# Side-chain substitutions in a nanobody directed at a Bacillota penicillin-binding protein

A helical asparagine on the target, a penicillin-binding protein from Bacillota, sits where the first two complementarity-determining regions (CDRs) of a designed nanobody converge. All structures and binding effects described here are computed, not measured, and may be mistaken.

Target sequence, possibly a single domain: MDYKISDSEWKVMEILWEKGTATQSEVMDALTEGWNKNTVYTFLSRLEHKGLVAAEGSPKRYAAVIGREECVRQEEESFLNKVYHGSAGKLVAAFVEEGRLTEKEKAMLKQLLEGMDV

Starting nanobody: QLQLQESGPGLVKPSETLSLTCTVSGGSVSDIDYLWGWIRQPPGKGLEWIGDIYYTGNANYNPSLENRVTISVDTSKNQFSLKLSSVTAADTAVYYCARIEVDDNGQRYPDVRGQGTLVTVSS

A model of the two together, with the target as the first chain:
Amino acid sequence: MDYKISDSEWKVMEILWEKGTATQSEVMDALTEGWNKNTVYTFLSRLEHKGLVAAEGSPKRYAAVIGREECVRQEEESFLNKVYHGSAGKLVAAFVEEGRLTEKEKAMLKQLLEGMDV
Amino acid sequence: QLQLQESGPGLVKPSETLSLTCTVSGGSVSDIDYLWGWIRQPPGKGLEWIGDIYYTGNANYNPSLENRVTISVDTSKNQFSLKLSSVTAADTAVYYCARIEVDDNGQRYPDVRGQGTLVTVSS
């Protein structure tokens, strides 16, 4: 549970989640950053060392071992705890007060709140 | 304490191969967080990246040199090496080995460098 995924590592994870499995070359081809192959190998090795990516086969293919939804939930929880002291209400209130919700998002939120019991 | 030490001949004849070894102590060439690289500085000029290698044996080279350069790693000796073939007087420089950190943005920085060794290409 104590995973910290850097911004660059997240870009690699996004590719693996989309493709299911990928070789290092396929990961490189999907990246827009223009990193050389040793930079990409470094990120794959770090993710593998963290237990977030596994590699198998010949040629070696990499796959995420953790689902995207779980990683997103961890990021949300970490941010919520750090900035809003665990209060989801404060986070929502901040977004509403700043006018950051589109009209579609406001309607969706209103619908979700009306669907909650009591 | 990580230390890097260059070794090899200080004088190389034109058209021959320049060969250097970097010995790593106080750390490991197999560290997954680092690349191992060679940099040179010709007299009166700036630093020029030659190439780097990951412990797996995968190397990247400066495109201007890639037809003449080979970098290799020997994890059992905790060393990495440079071979530059077909040298001319333009290859006279101080050669440094370096540990290269890959940061979270994918940028590469030499964070530890050897003291350097002068290699002169001369008849």
């Amino acid at each position: 549970m104590d995973y910290k995924i850097s911004d660059s590592e997240w870009k690699v994870m996004e590719i693996l989640w989309e493709k299911g499995t990928a070789t290092q070359s396929e990961v490189m081809d999907a990246l827009t950053e223009g990193w050389n192959k040793n930079t990409v190998y470094t990120f794959l090795s770090r993710l593998e060392h963290k237990g977030l990516v596994a590699a198998e086969g010949s040629p070696k293919r990499y796959a995420a071992v953790i689902g995207r939804e779980e990683c997103v939930r961890q990021e949300e929880e970490s941010f919520l705890n750090k900035v809003y002291h665990g209060s989801a209400g404060k986070l929502v209130a901040a977004f509403v007060e700043e006018g950051r919700l589109t009209e579609k998002e406001k309607a969706m939120l209103k619908q979700l709140l009306e669907g909650m019991d009591v | 304490q990580l230390q890097l030490q260059e070794s090899g001949p200080g004088l190389v004849k034109p058209s021959e191969t320049l060969s250097l070894t970097c010995t790593v102590s106080g750390g490991s060439v197999s560290d997954i967080d680092y690349l191992w690289g060679w940099i040179r500085q010709p007299p009166g000029k700036g630093l020029e990246w030659i190439g780097d290698i990951y412990y797996t044996g995968n190397a990247n080279y400066n495109p201007s040199l890639e037809n003449r350069v080979t970098i290799s790693v020997d994890t059992s000796k905790n060393q990495f090496s440079l071979k530059l073939s077909s040298v001319t007087a333009a290859d006279t420089a101080v050669y440094y080995c370096a540990r290269i950190e890959v940061d979270d943005n994918g940028q590469r920085y030499p964070d530890v460098r050897g003291q350097g060794t002068l290699v002169t290409v001369s008849s």

Numbering is sequential along each chain and follows no antibody scheme. The asparagine, target N38, meets binder L35 from CDR1 and D52, N58 and N60 from CDR2. CDR1 also reaches target S45, R46 and H49, while CDR3 extends from target T42 and F43 towards S6, S8 and W35. Each mutant is compared with the reference, the best design up to that point, which is initially the starting nanobody.

## D33→L

Binder D33, in CDR1, holds target R46 through a salt bridge and a backbone hydrogen bond. Modelled in complex with the target, the mutant is seemingly a weaker binder. L33 keeps the backbone bond and rests against R46, but the salt bridge disappears, along with the hydrogen bond from binder Y54 to target S45. Nonpolar contact apparently cannot replace the charge pairing.

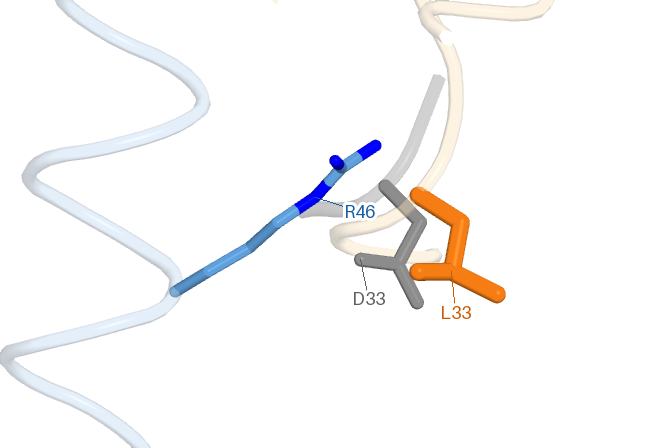
D33→L beside target R46, with the old side chain in gray, the new one in orange and target residues in blue. These views use one predicted model apiece and draw its polar contacts as dashes; some don't hold up in repeat predictions, and the text doesn't count them.

## L35→Q + Y54→K + N60→Y + D104→N

In the reference, binder L35 touches target N38, Y54 lies against Y41, T42 and S45, N60 engages N36, K37 and N38, and D104 meets S6 and S8. Together, the substitutions seem to diminish predicted affinity greatly. No reliable binding geometry emerges, and the loss cannot be assigned to any one change.

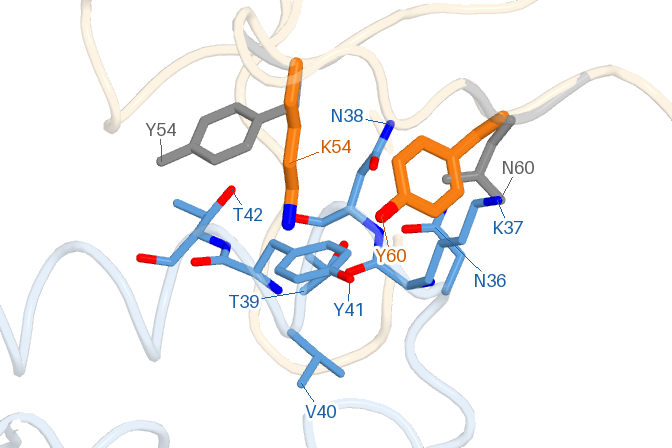
Y54→K and N60→Y overlaid on the reference pose, with target residues N36 to T42.

## V102→W

Binder V102, in CDR3, nestles against target T42 and F43 while its backbone bonds to R46. The mutant behaves in the calculations as a severely compromised binder. Its placement is uncertain, but an indole ring is plausibly too large for the space that valine occupies.

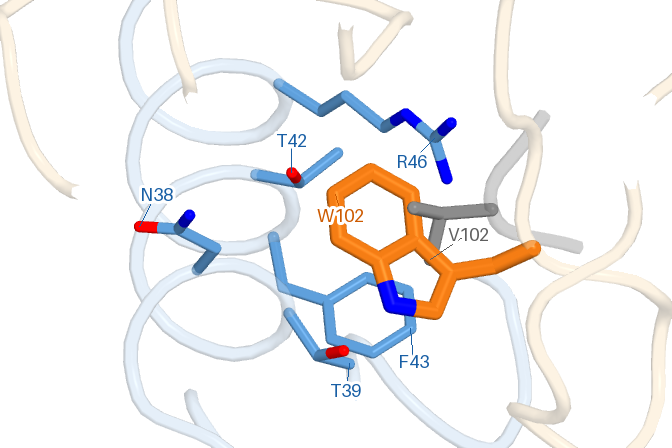
V102→W overlaid on the reference pose, near target T42, F43 and R46.

## Y54→A + N58→D + A59→F + V102→G

Binder Y54 and V102 flank target T42, N58 contacts target N38 and Y41, and A59 only grazes K37 and N38. Predicted affinity shows a steep decline from the reference. The complex is poorly defined. Removing the side-chain bulk at positions 54 and 102 may strip away packing, although the other substitutions could also contribute.

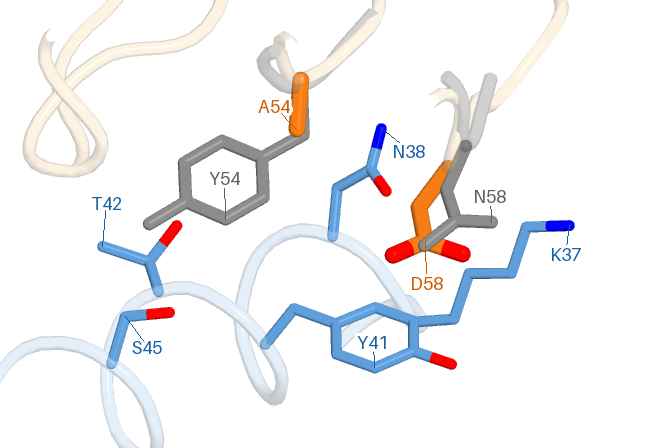
Y54→A and N58→D overlaid on the reference pose, near target N38, Y41, T42 and S45.

## R108→F

Binder R108, in CDR3, makes only glancing contact with target N36 and T39. With phenylalanine here, the nanobody is predicted to be a poorer binder than the reference. It cannot be placed with confidence, and the slight original contacts do not explain the decline.

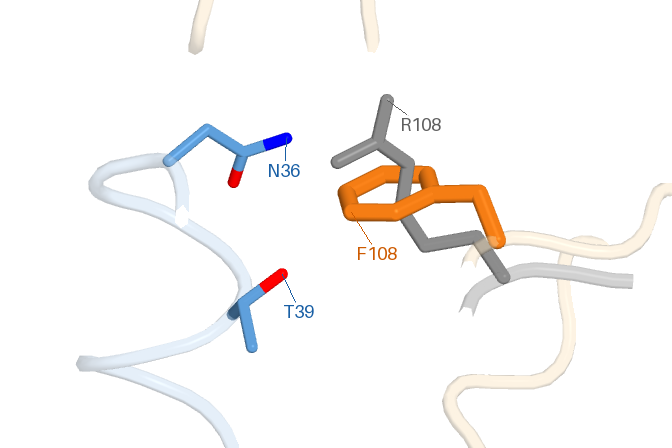
R108→F beside target N36 and T39.

## L35→T + D52→S + D104→N + N105→H

Binder L35 and D52 meet target N38, while the backbones of binder D104 and N105 bond to target S8 and W35, respectively. The modelled mutant appears to be a far weaker binder. No dependable pose is found, so the loss could arise around N38, along CDR3, or in both places.

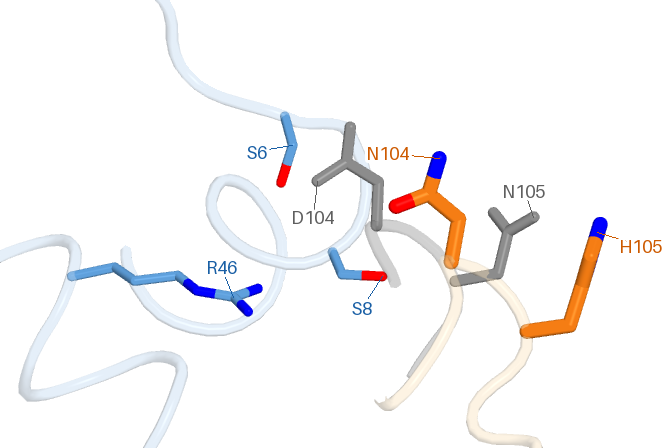
D104→N and N105→H overlaid on the reference pose, with target S6, S8 and R46.

## N60→Q + V102→W + D104→E + R108→Y

Binder N60 bonds to target N38, V102 covers T42 and F43, D104 touches S6 and S8, and R108 skims N36 and T39. The combination seems to reduce computed affinity sharply. Its new contacts are unresolved. V102→W is highly unfavorable alone and could account for the result, leaving the other changes unjudged.

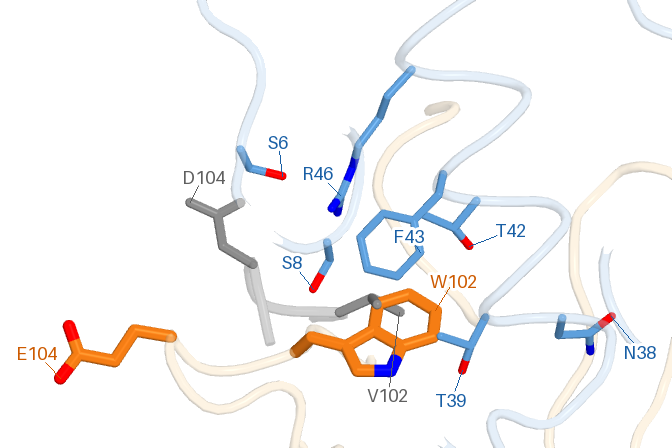
V102→W and D104→E overlaid on the reference pose, near target S6, S8, T42, F43 and R46.

## D52→R

Binder D52, in CDR2, forms a hydrogen bond with target N38. The mutant behaves computationally as a badly impaired binder, with no settled orientation on the target. Arginine reverses the charge, adds length and replaces a hydrogen-bond acceptor with a donor, any of which might disturb the fit around the asparagine amide.

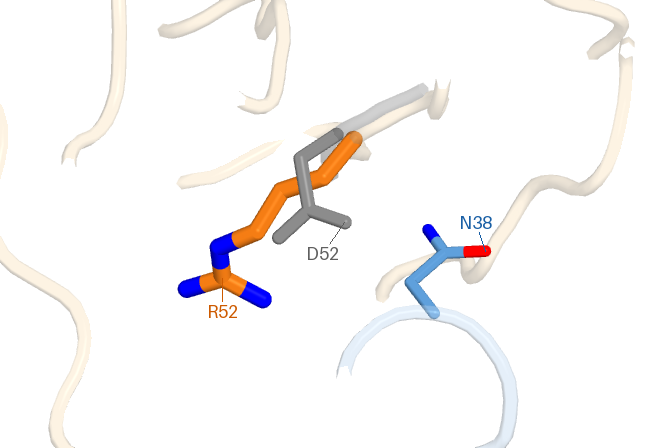
D52→R beside target N38.

## L35→I + D52→G + Y54→I + N58→Y

Binder L35, D52 and N58 all contact target N38, and Y54 lies along the same helix at Y41, T42 and S45. Expected affinity falls far below that of the reference. No trustworthy contacts can be read, but rebuilding so much of the surface around N38 is a plausible cause.

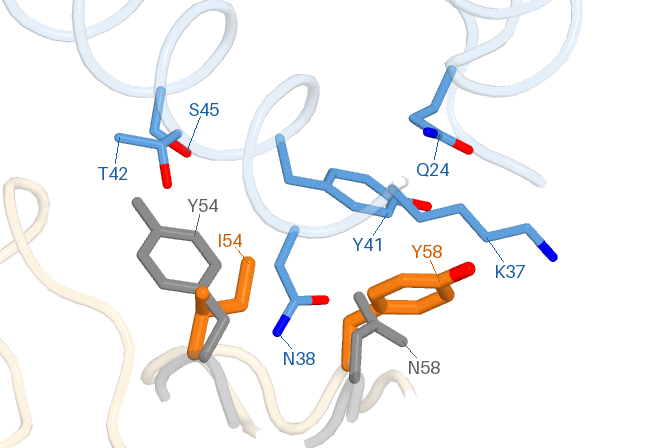
Y54→I and N58→Y with target Q24, K37, N38, Y41, T42 and S45.

## L35→F

Binder L35 presses against target N38. Phenylalanine in its place is predicted to give a much poorer binder than the reference. The bound arrangement is uncertain, but since both side chains are hydrophobic, the size and rigidity of the ring are the likelier problem.

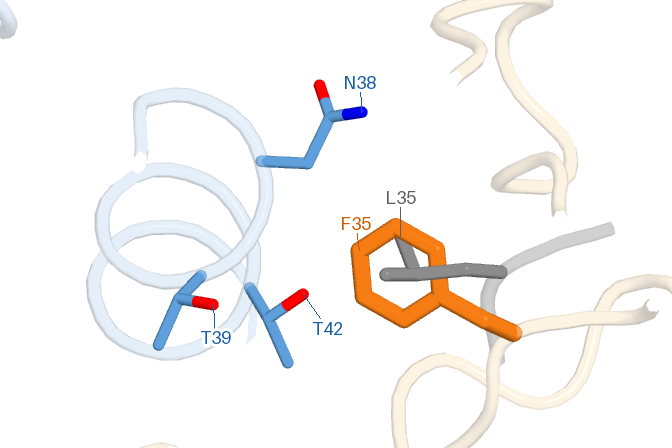
L35→F beside target N38, T39 and T42.

## Y54→L + N60→Q + D104→E + N105→R

Binder Y54 and N60 form hydrogen bonds with target S45 and N38, and the backbones of D104 and N105 with target S8 and W35. In the modelled complex, this mutant is seemingly a weaker binder. L54 touches only target Y41, and Q60 bonds to target N36 and the K37 backbone instead of N38. E104 and R105 preserve the backbone bonds. The longer glutamine may fit poorly beside N38, though its effect is not isolated.

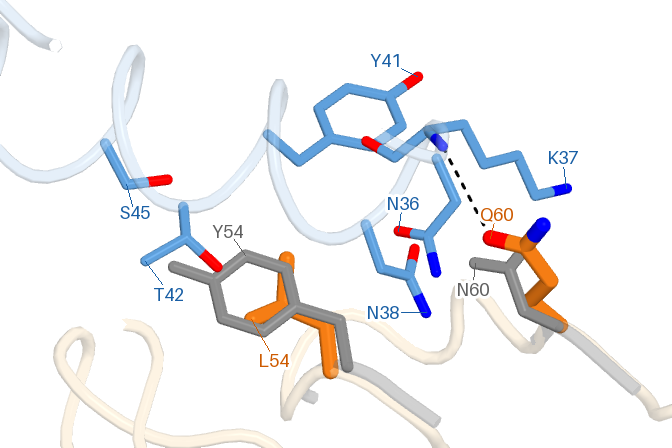
N60→Q and Y54→L with target N36, K37, N38, Y41, T42 and S45.

## Y54→T

Binder Y54 spreads across target Y41, T42 and S45 and bonds to the serine. The substitution seems to leave predicted affinity intact, and the starting design remains the reference. T54 contacts target N38 and Y41, while binder N58 loses its packing against Y41 and N60 its hydrogen bonds to N38. The aromatic ring thus appears dispensable, perhaps because the new contact offsets these losses.

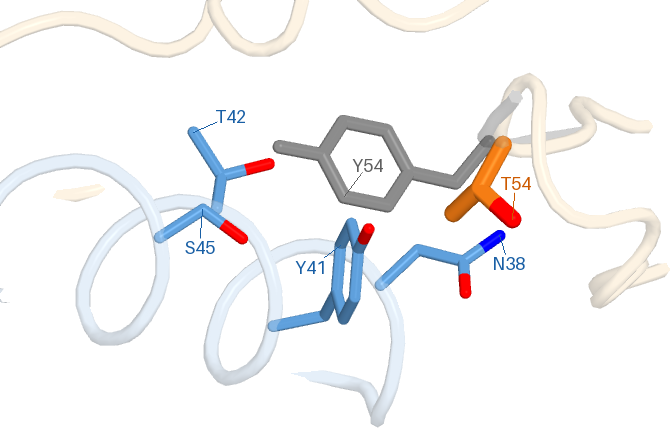
Y54→T beside target N38, Y41, T42 and S45.

## N60→D

Binder N60 leans on target N36 and K37 and bonds to both the backbone and side chain of N38. The mutant behaves in the predictions as an improved binder and becomes the reference. D60 lies against N36, K37 and N38, keeping the bond to the N38 backbone but not the one to its side chain. A carboxylate of nearly the same size may accept that backbone bond more strongly and complement nearby K37, although no salt bridge is seen.

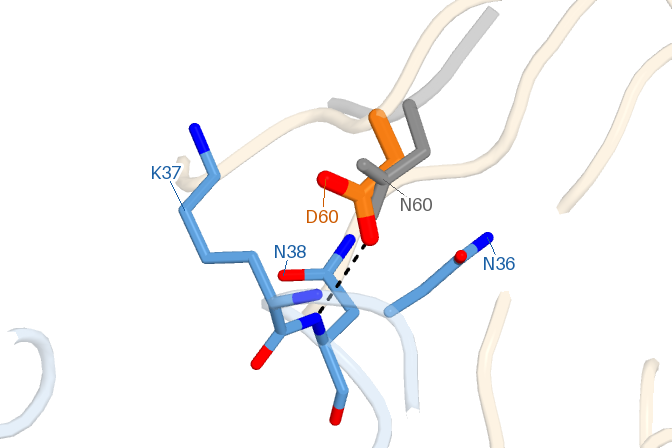
N60→D beside target N36, K37 and N38.

## A59→T

In the reference carrying D60, binder A59 bonds through its backbone to target K37. Computed affinity shows an improvement over the reference, and the substitution is carried forward. T59 makes the same bond, so the contacts do not explain the gain. Threonine's preference for extended conformations may steady this stretch of CDR2.

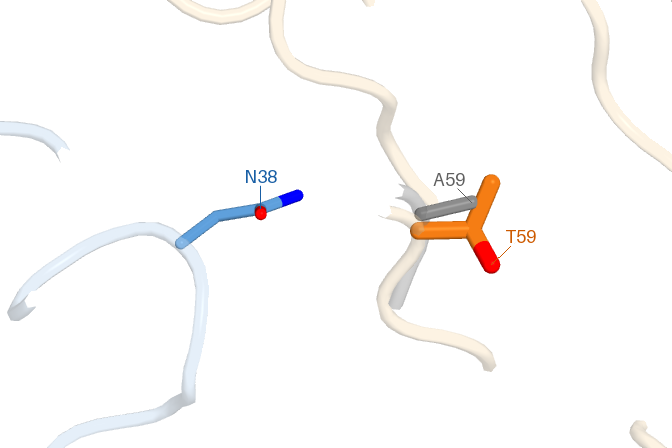
A59→T beside target N38.

## N58→S + E101→Y + N105→D + Q107→R

Binder N58 touches target Y41 and bonds through its backbone to N38. In CDR3, N105 now only brushes target S8 and W35, and E101 and Q107 have no persistent target contact. The mutant is predicted to be a better binder than the reference and replaces it, with all four substitutions retained.

S58 preserves the earlier contacts and adds a side-chain hydrogen bond to target N38. Y101 grazes target R46, D105 remains peripheral, and R107 finds no steady partner. The serine hydroxyl offers the most visible explanation, but its contribution cannot be separated from the CDR3 changes.

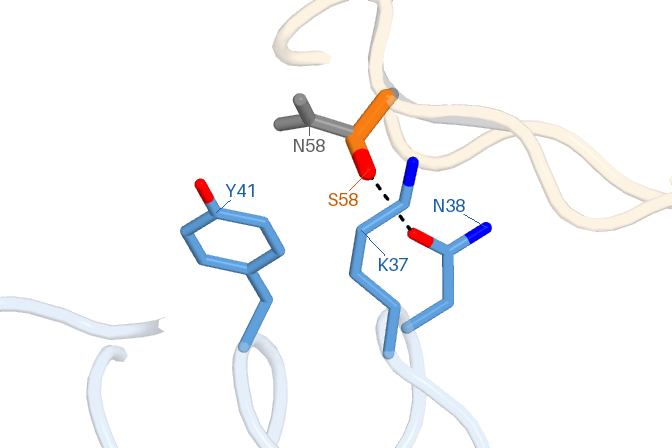
N58→S beside target K37, N38 and Y41.

## D105→L

Binder D105 lies at the edge of contact with target S8 and W35. Modelled with the target, the mutant is seemingly no different as a binder, and D105 is kept. L105 only skims target D7, S8 and W35, while binder D104 and G106 gain backbone bonds to S8 without evident benefit. This side chain is probably too loosely engaged for its chemistry to matter much.

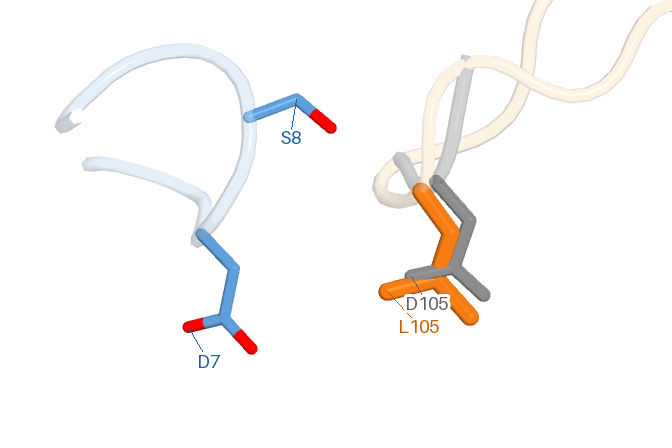
D105→L beside target D7 and S8.

## The design carrying N58→S + A59→T + N60→D + E101→Y + N105→D + Q107→R

The best design overall has this sequence: QLQLQESGPGLVKPSETLSLTCTVSGGSVSDIDYLWGWIRQPPGKGLEWIGDIYYTGSTDYNPSLENRVTISVDTSKNQFSLKLSSVTAADTAVYYCARIYVDDDGRRYPDVRGQGTLVTVSS

It is predicted to bind far better than the starting nanobody, although its interface is modelled with only moderate confidence.

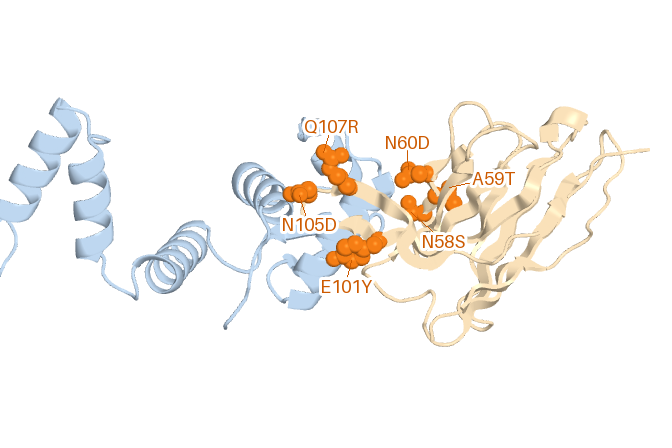
The whole final complex, with the target in pale blue, the binder in pale orange and side chains that differ from the start as orange spheres.

## What the target asks of a binder

The predictions favor a compact, largely polar surround for target N38: leucine at binder position 35, aspartate at 52 and 60, and threonine at 59, whose backbone meets target K37. Serine at 58 suits this arrangement, though it is supported only as part of a combination. Further along the target helix, they favor an acidic residue at binder position 33 to pair with R46, and a modest hydrophobic side chain such as valine at 102 against T42 and F43.

Binder I32 and D104 extend the interface to target H49 and to S6 and S8, respectively, but neither is tested alone. Position 54 accepts tyrosine or threonine, and position 105 aspartate or leucine. The predictions disfavor bulky aromatics at 35 and 102, phenylalanine at 108, arginine at 52, and trading the charge at 33 for a hydrophobic contact.